# Varying a nanobody against a bacterial YopX domain protein

The starting design is a 114-residue nanobody that sits against the strands and adjoining loops of a bacterial YopX domain-containing protein.

Target sequence: MANSENEPELILEHSIIDEYGNRVSQVIWRVPKSEDKPHGYKYSLAYIVDNERVIGYDNAEGKDDHRHYAGKVQPYEFKGIRLLTIDFMNDIYSYWEKHGEEENTKDRG

Starting nanobody: QVQLVESGGGLVQVGGSLRLSCVVSGSTLSFGSIGWYRQAPGKRREMVADIFSGGDTYYAGSVKGRFTISRDNAKKTSYLQMNNVKPEDTGVYYCRLNGPYDYWGQGTQVTVSS

Folding the sequences together gives this model.
């Protein structure tokens, strides 16, 4: 009766090419809560541009949730999987908003 | 139970090539991604390359164009082809299976010498 709650559950697994031709990879598991993962989630989110991870969210290296952005690693405060995916998508949007402006400026002189 | 065993590490000259292997055993469940990480003395373990079950591959910027990750599903093996190696590639290379839990191998030492 309770073994399904003690079993890991795949919440999200997808890897797609977005409209810019870049890879969006998201893997999220629900896992039993532990000292290593006190919120009960294991995740790895990555945005890949030219075969390089430019944005990342993961907690694979112990109990530290962290964010990779612009070549820097920083702590991340996990507030649920809904906000996690929103934060990730906002980073992708911000990445292209900045780079798209640079590209348009150069093209238009 | 899941076990990962790396092999193929050793000494390699600057500009040379080396191929690492990671054999996954003890699991019949679907696999997420298989990745390679490395750790140099005094530094944090960093992602080097990752390959998902669907075949998509991703690399750290420092190895892009020089390293190639692949997998052989029949042998449950991942390979990391390291070409044009540099002194900064020296470190212990770990294989990781990214599933509901993190499964790690014990690591294999790669040392790049002139």
């Amino acid at each position: 009766m309770a073994n399904s709650e003690n079993e890991p559950e795949l919440i999200l697994e997808h890897s797609i090419i977005d409209e810019y031709g870049n890879r969006v990879s998201q893997v999220i598991w629900r896992v039993p809560k532990s000292e290593d993962k006190p919120h009960g989630y294991k995740y790895s989110l990555a945005y890949i541009v030219d075969n390089e991870r430019v944005i990342g969210y993961d907690n694979a290296e112990g109990k530290d949730d962290h964010r990779h952005y612009a070549g820097k690693v920083q702590p991340y405060e996990f507030k649920g999987i809904r906000l996690l995916t929103i934060d990730f998508m906002n980073d992708i949007y911000s990445y292209w908003e900045k780079h798209g402006e640079e590209e348009n400026t150069k093209d238009r002189g | 139970q899941v076990q990962l065993v790396e092999s193929g590490g050793g000494l390699v000259q600057v500009g040379g090539s080396l191929r690492l292997s990671c054999v996954v055993s003890g699991s019949t469940l679907s696999f997420g991604s298989i990745g390679w990480y490395r750790q140099a003395p005094g530094k944090r373990r960093e992602m080097v390359a990752d390959i998902f079950s669907g075949g998509d591959t991703y690399y750290a910027g420092s190895v892009k164009g020089r390293f190639t990750i692949s997998r052989d599903n029949a042998k449950k093996t991942s390979y990391l082809q390291m070409n044009n190696v540099k002194p900064e590639d020296t470190g212990v290379y770990y294989c990781r299976l990214n599933g509901p839990y993190d499964y790690w191998g014990q690591g294999t030492q790669v040392t790049v010498s002139s």

Numbering runs sequentially along each chain, without an antibody scheme. The nanobody's CDR2 lies across target Arg23, Ser25 and Ile48, while CDR3 reaches target Pro8, Trp29 and Lys42. Residues belong to the nanobody unless labelled as the target's.

All structures and effects come from computer prediction, not measurement. Each variant is built from and compared with the baseline, the best design so far.

## 1. p.Tyr59His and p.Pro100Phe

Tyr59 forms a backbone-to-backbone hydrogen bond with target Asn51, and Pro100 rests against target Pro8 and Trp29. The variant comes out far behind in the prediction. It cannot be placed reliably, so its contacts are unknown, but phenylalanine may be too large for the proline's space.

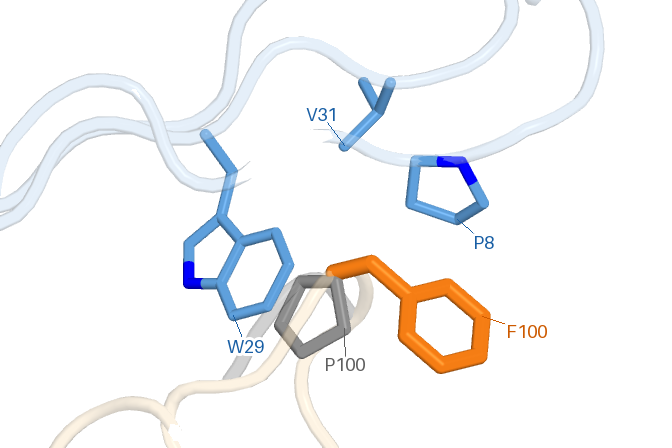
p.Pro100Phe near target Pro8, Trp29 and Val31, with the old side chain gray, the new one orange and target residues blue. The close-ups each come from a single predicted structure, whose polar contacts are dashed; the text counts only contacts that most of the models share.

## 2. p.Tyr59Pro and p.Pro100Leu

The same contacts, with target Asn51, Pro8 and Trp29, are involved. The modelled interaction gets much weaker, and the pose is uncertain. Proline has no backbone NH to donate at 59, and leucine adds bulk at 100; either could matter.

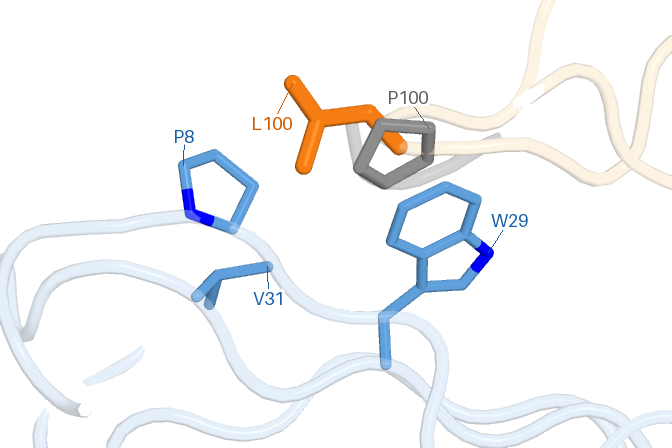
p.Pro100Leu beside target Pro8, Trp29 and Val31.

## 3. p.Gly32Gln, p.Asn98Thr and p.Gly99Asn

Gly32 grazes target Glu13, while Asn98 and the Gly99 backbone hydrogen-bond to target Lys42. This variant scores far below the baseline, with no dependable placement. Shortening residue 98 and enlarging both glycines may disturb the approach to the lysine.

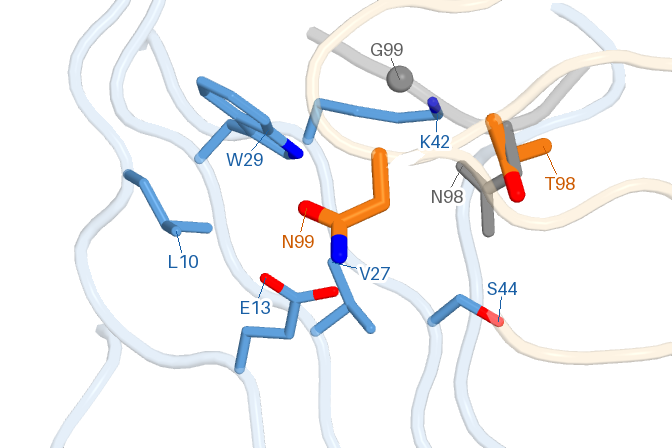
p.Gly99Asn and p.Asn98Thr, overlaid on the earlier design's pose, near target Trp29, Lys42 and Ser44.

## 4. p.Tyr58Gly and p.Asp102Leu

Tyr58 lies against target Ile48; Asp102 forms a salt bridge with target Lys42 and touches target Ala60. The pair comes out behind in the prediction. The pose is unresolved, but losing a packing ring and a complementary charge is a plausible cause.

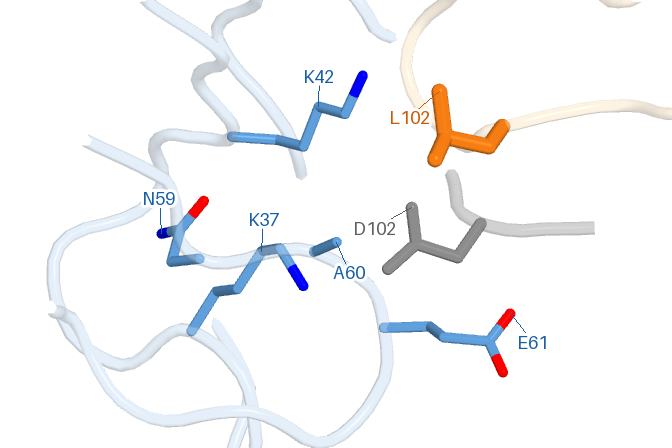
p.Asp102Leu near target Lys42, Ala60 and Glu61.

## 5. p.Asp56Glu and p.Pro100Trp

Asp56 pairs with target Arg23, and Pro100 contacts target Pro8 and Trp29. The modelled interaction weakens sharply, leaving no trustworthy arrangement. Glutamate keeps the charge, so tryptophan's bulk is the likelier problem, although neither is tested alone.

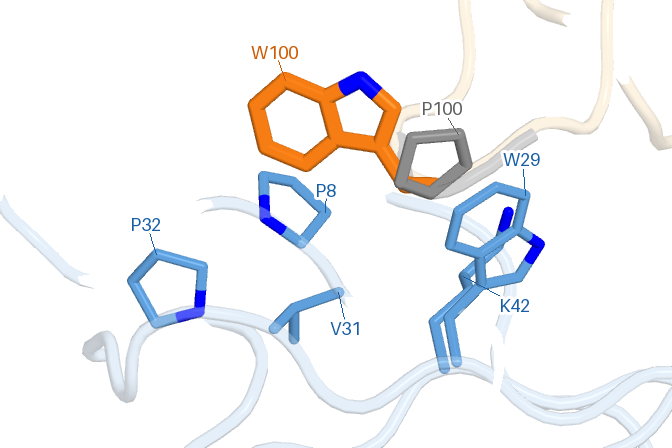
p.Pro100Trp with target Pro8, Trp29 and Val31.

## 6. p.Gly99Ser and p.Pro100Ala

Gly99 bonds to target Lys42 through its backbone, and Pro100 meets target Pro8 and Trp29. The variant scores level with the baseline and is not adopted. Ser99 and Ala100 preserve these contacts, suggesting that small residues suffice and the proline ring is dispensable.

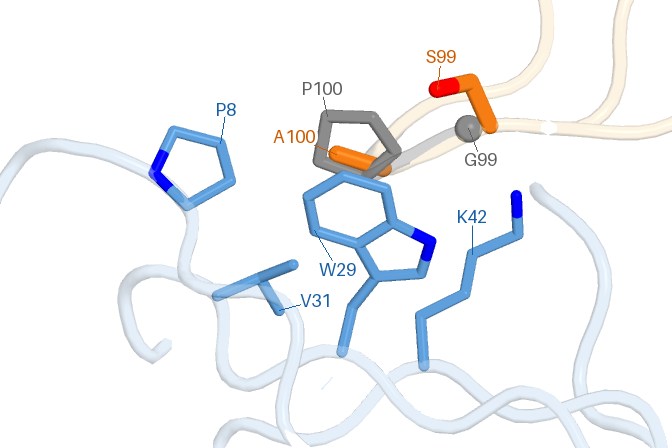
p.Pro100Ala and p.Gly99Ser near target Pro8, Trp29 and Lys42.

## 7. p.Arg96Leu and p.Tyr101Thr

Arg96 sits near the like charge of target Lys42, and Tyr101 leans on target Pro8. The result scores below the baseline, and its position is uncertain. Any relief of repulsion may be outweighed by losing the aromatic ring, or arginine may support the loop.

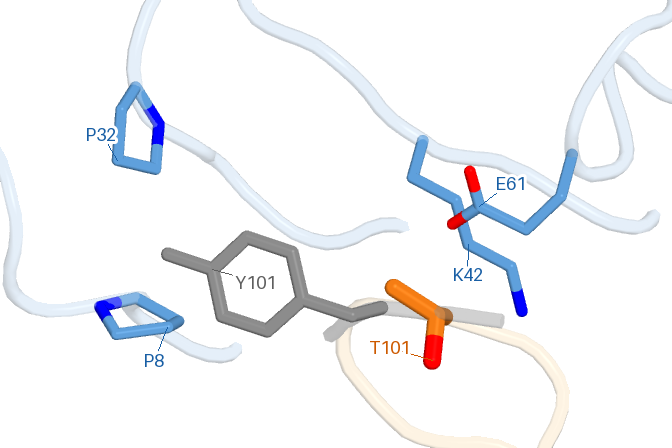
p.Tyr101Thr near target Pro8, Lys42 and Glu61.

## 8. p.Gly99Ser, p.Pro100Ala and p.Tyr101Glu

The original residues contact target Lys42, Trp29 and Pro8. This combination comes out behind in the prediction, without a settled pose. It differs from variant 6 only by p.Tyr101Glu, which implicates that change: glutamate probably cannot replace a flat ring against the target proline.

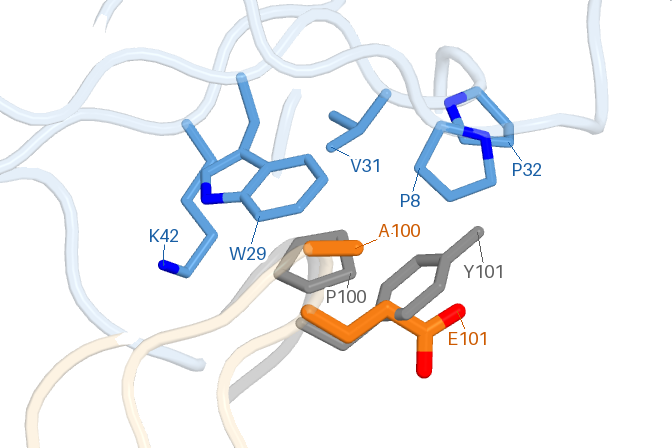
p.Pro100Ala and p.Tyr101Glu beside target Pro8, Trp29 and Lys42.

## 9. p.Tyr101Glu and p.Asp102Val

Tyr101 covers target Pro8, and Asp102 pairs with target Lys42. The modelled interaction becomes far weaker. No placement is reliable, but a glutamate at 101 apparently cannot compensate for removing both the ring and the neighbouring aspartate.

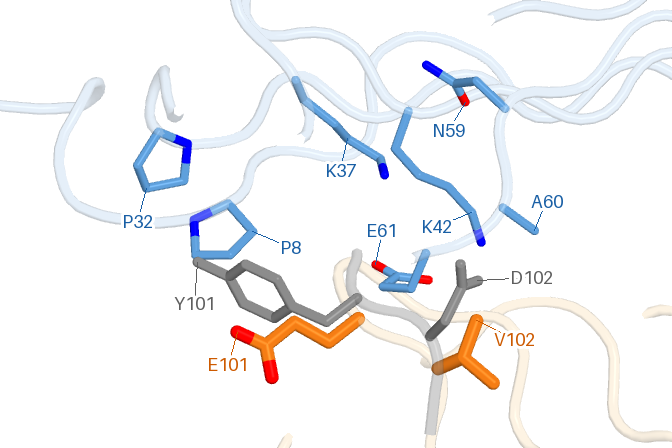
p.Asp102Val and p.Tyr101Glu near target Pro8, Lys42 and Glu61.

## 10. p.Gly99Ser, p.Pro100Val and p.Tyr101Glu

This stretch again faces target Lys42, Trp29 and Pro8. The variant scores far below the baseline, and its contacts are undetermined. With valine replacing the alanine of variant 8, the larger drop suggests that even modest branching is unwelcome at 100.

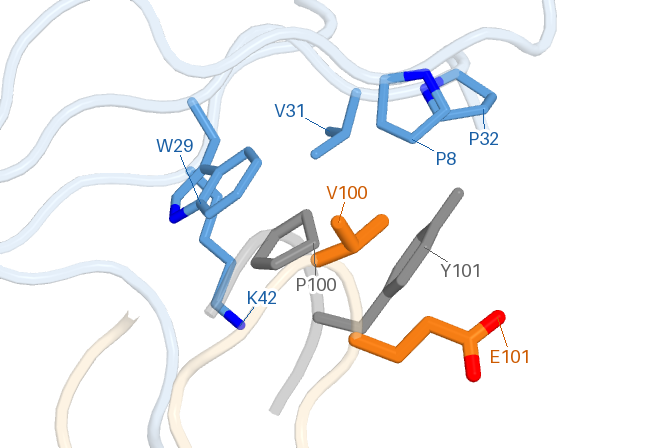
p.Pro100Val and p.Tyr101Glu with target Pro8, Trp29 and Lys42.

## 11. p.Phe52Asp, p.Tyr58Phe and p.Asp102Tyr

Phe52 rests on target Ser25, Tyr58 on target Ile48, and Asp102 pairs with target Lys42. The prediction puts this variant far behind, with no clear pose. It gives up a nonpolar surface, a hydroxyl and a salt bridge, whose costs cannot be separated.

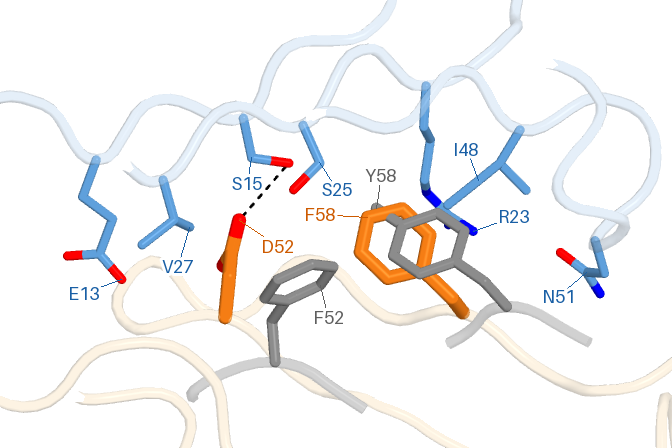
p.Tyr58Phe and p.Phe52Asp near target Arg23, Ser25 and Ile48.

## 12. p.Tyr58Leu and p.Asn98Ile

Tyr58 contacts target Ile48, and Asn98 hydrogen-bonds to target Lys42. The modelled interaction gets much weaker. The placement is doubtful, but isoleucine's side chain cannot hydrogen-bond, and leucine may cover less of the target than tyrosine.

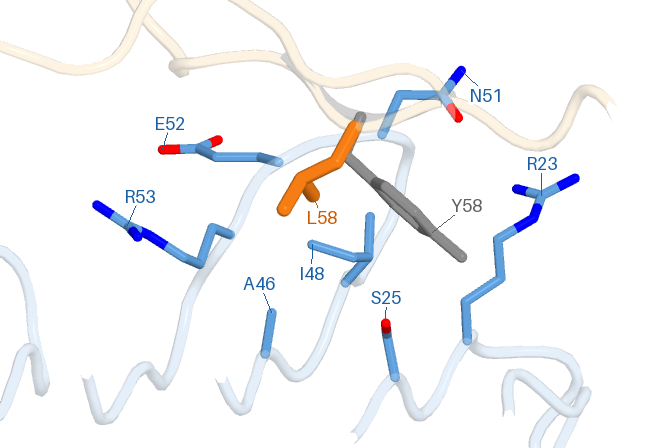
p.Tyr58Leu, superimposed on the earlier design's pose, near target Ile48, Glu52 and Arg53.

## 13. p.Tyr59Thr, p.Pro100Tyr and p.Tyr101Glu

Tyr59 bonds to the backbone of target Asn51, Pro100 touches target Trp29, and both CDR3 residues meet target Pro8. The variant scores far below the baseline and cannot be positioned with confidence. Bulk at 100 and glutamate at 101 could explain this, leaving threonine's effect unknown.

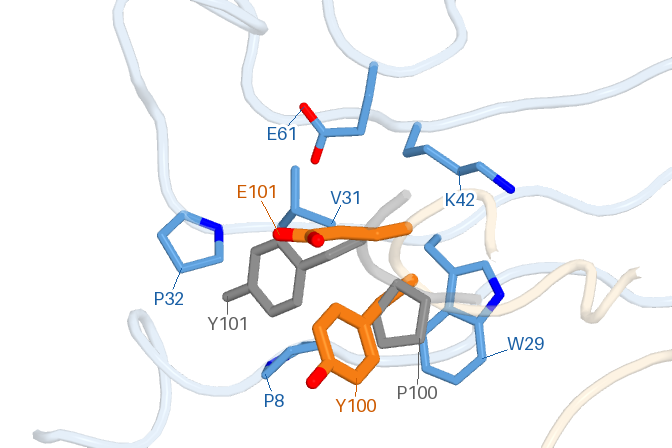
p.Pro100Tyr and p.Tyr101Glu beside target Pro8, Trp29 and Glu61.

## 14. p.Gly54Ser and p.Tyr59Phe

Gly54 has no persistent target contact, and Tyr59 makes its backbone bond with target Asn51. The variant comes out ahead in the prediction and becomes the baseline. Phe59 keeps the bond and Ser54 gains no lasting partner, so the contacts do not explain the improvement.

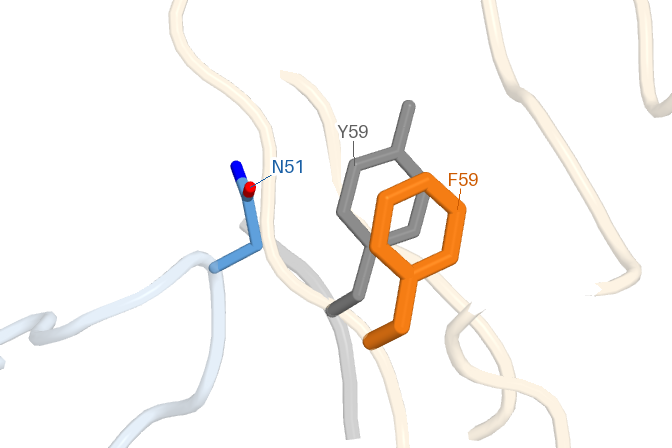
p.Tyr59Phe next to target Asn51.

## 15. p.Phe31Gly, p.Thr57Ala and p.Gly99Ser

Phe31 lies against target Trp29, Thr57 brushes target Ile48 and Asn51, and the Gly99 backbone bonds to target Lys42. The modelled interaction gets much stronger, and all three changes are carried forward.

Gly31 now hydrogen-bonds to target Trp29 through its backbone. Ala57 remains peripheral, while Ser99 loses the lysine bond and only skims target Trp29. Elsewhere, Phe52 gains contact with target Ala46, Asp56 with target Ser25, and Tyr58 hydrogen-bonds to target Arg53. Removing the ring at 31 may let the nanobody settle closer, though no change is isolated.

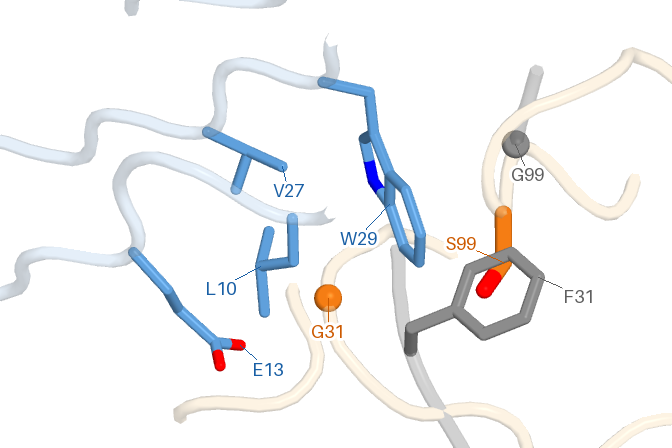
p.Phe31Gly and p.Gly99Ser, with the old binder overlaid on the new pose, near target Glu13, Val27 and Trp29.

## 16. p.Ser53Thr and p.Pro100Ala

In the current baseline, Ser53 hydrogen-bonds to target Glu13. Pro100 contacts target Pro8, Trp29 and Val31, and its backbone bonds to target Lys42. The variant scores above the baseline and replaces it.

Thr53 only grazes target Glu13, Ala100 retains just target Pro8 and Trp29, and Tyr101 loses contact with target Val31. However, the Ser99 backbone regains target Lys42, and Phe52 and Asn98 both reach target Ser44, the latter by a hydrogen bond. A small reseating of the loops may account for the net gain.

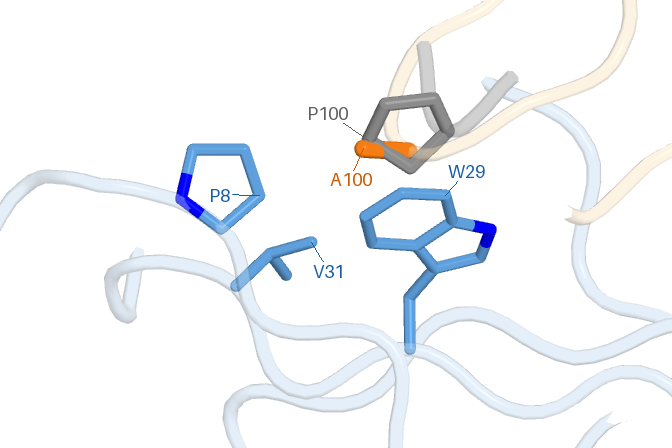
p.Pro100Ala beside target Pro8, Trp29 and Val31.

## 17. p.Gly31Trp and p.Tyr101Arg

The Gly31 backbone now bonds to target Glu13 and Trp29. Tyr101 lies against target Pro8 and Glu61, with a backbone bond to target Lys42. This pair comes out far behind in the prediction.

Arg101 trades those contacts for a salt bridge with target Glu61, and the Ala57 backbone bonds to target Asn51. Trp31 loses both hydrogen bonds, and Phe52 lifts away from target Val27, Ser44 and Ala46. Bulk at 31 probably props the interface open, although losing the tyrosine may contribute.

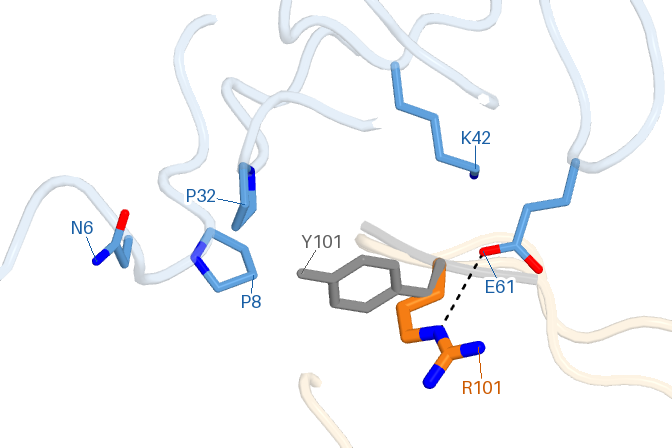
p.Tyr101Arg near target Pro8, Lys42 and Glu61.

## 18. p.Thr53Ala, p.Ala57Val and p.Tyr58Trp

Thr53 lightly touches target Glu13, as Ala57 does target Ile48 and Asn51. Tyr58 lies against target Ile48, Glu52 and Arg53, hydrogen-bonding to the last. The modelled interaction becomes far weaker.

Ala53 and Val57 stay marginal, while Trp58 keeps the packing but loses the hydrogen bond. Phe52 exchanges target Val27 for Ile48, and Gly31 loses both backbone bonds. The larger residues may shift the whole nanobody, disrupting distant contacts.

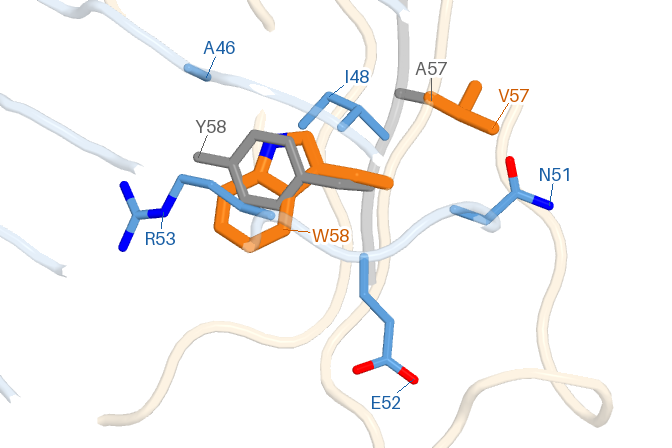
p.Tyr58Trp and p.Ala57Val near target Ile48, Asn51 and Arg53.

## The final design and what the target wants

Variant 16 is the best overall, scoring far above the start with a confidently predicted interface. It carries p.Phe31Gly, p.Ser53Thr, p.Gly54Ser, p.Thr57Ala, p.Tyr59Phe, p.Gly99Ser and p.Pro100Ala.

Final nanobody: QVQLVESGGGLVQVGGSLRLSCVVSGSTLSGGSIGWYRQAPGKRREMVADIFTSGDAYFAGSVKGRFTISRDNAKKTSYLQMNNVKPEDTGVYYCRLNSAYDYWGQGTQVTVSS

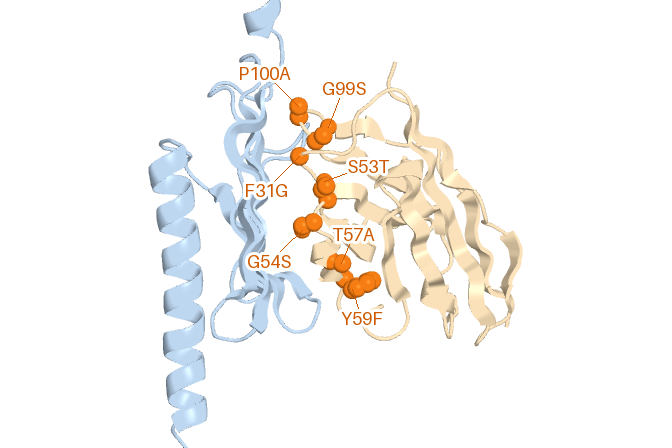
The final complex, with the target pale blue, the nanobody pale orange and side chains differing from the start as orange spheres.

The predictions favor a close approach to the target's strands. Glycine at 31 brings the backbone to target Glu13 and Trp29, and Phe52 spreads across target Ser25, Val27, Ser44 and Ala46. Asp56 complements target Arg23 and hydrogen-bonds to target Ser15 and Ser25. Tyrosine at 58 supplies both packing on target Ile48 and a bond to target Arg53. At the edge, the Phe59 backbone pairs with target Asn51, and framework Lys64 with target Glu52.

In CDR3, they favor surrounding target Lys42 with polar partners: Asn98, the backbones of 99 and 101, and negatively charged Asp102. Positions 99 and 100 suit small residues, and 101 a tyrosine against target Pro8.

The changes to avoid are bulk at 31 or 100, charge at 101, and loss of the side chains at 52, 58, 98 and 102. Most of these appear only in combinations, so each individual preference remains an inference.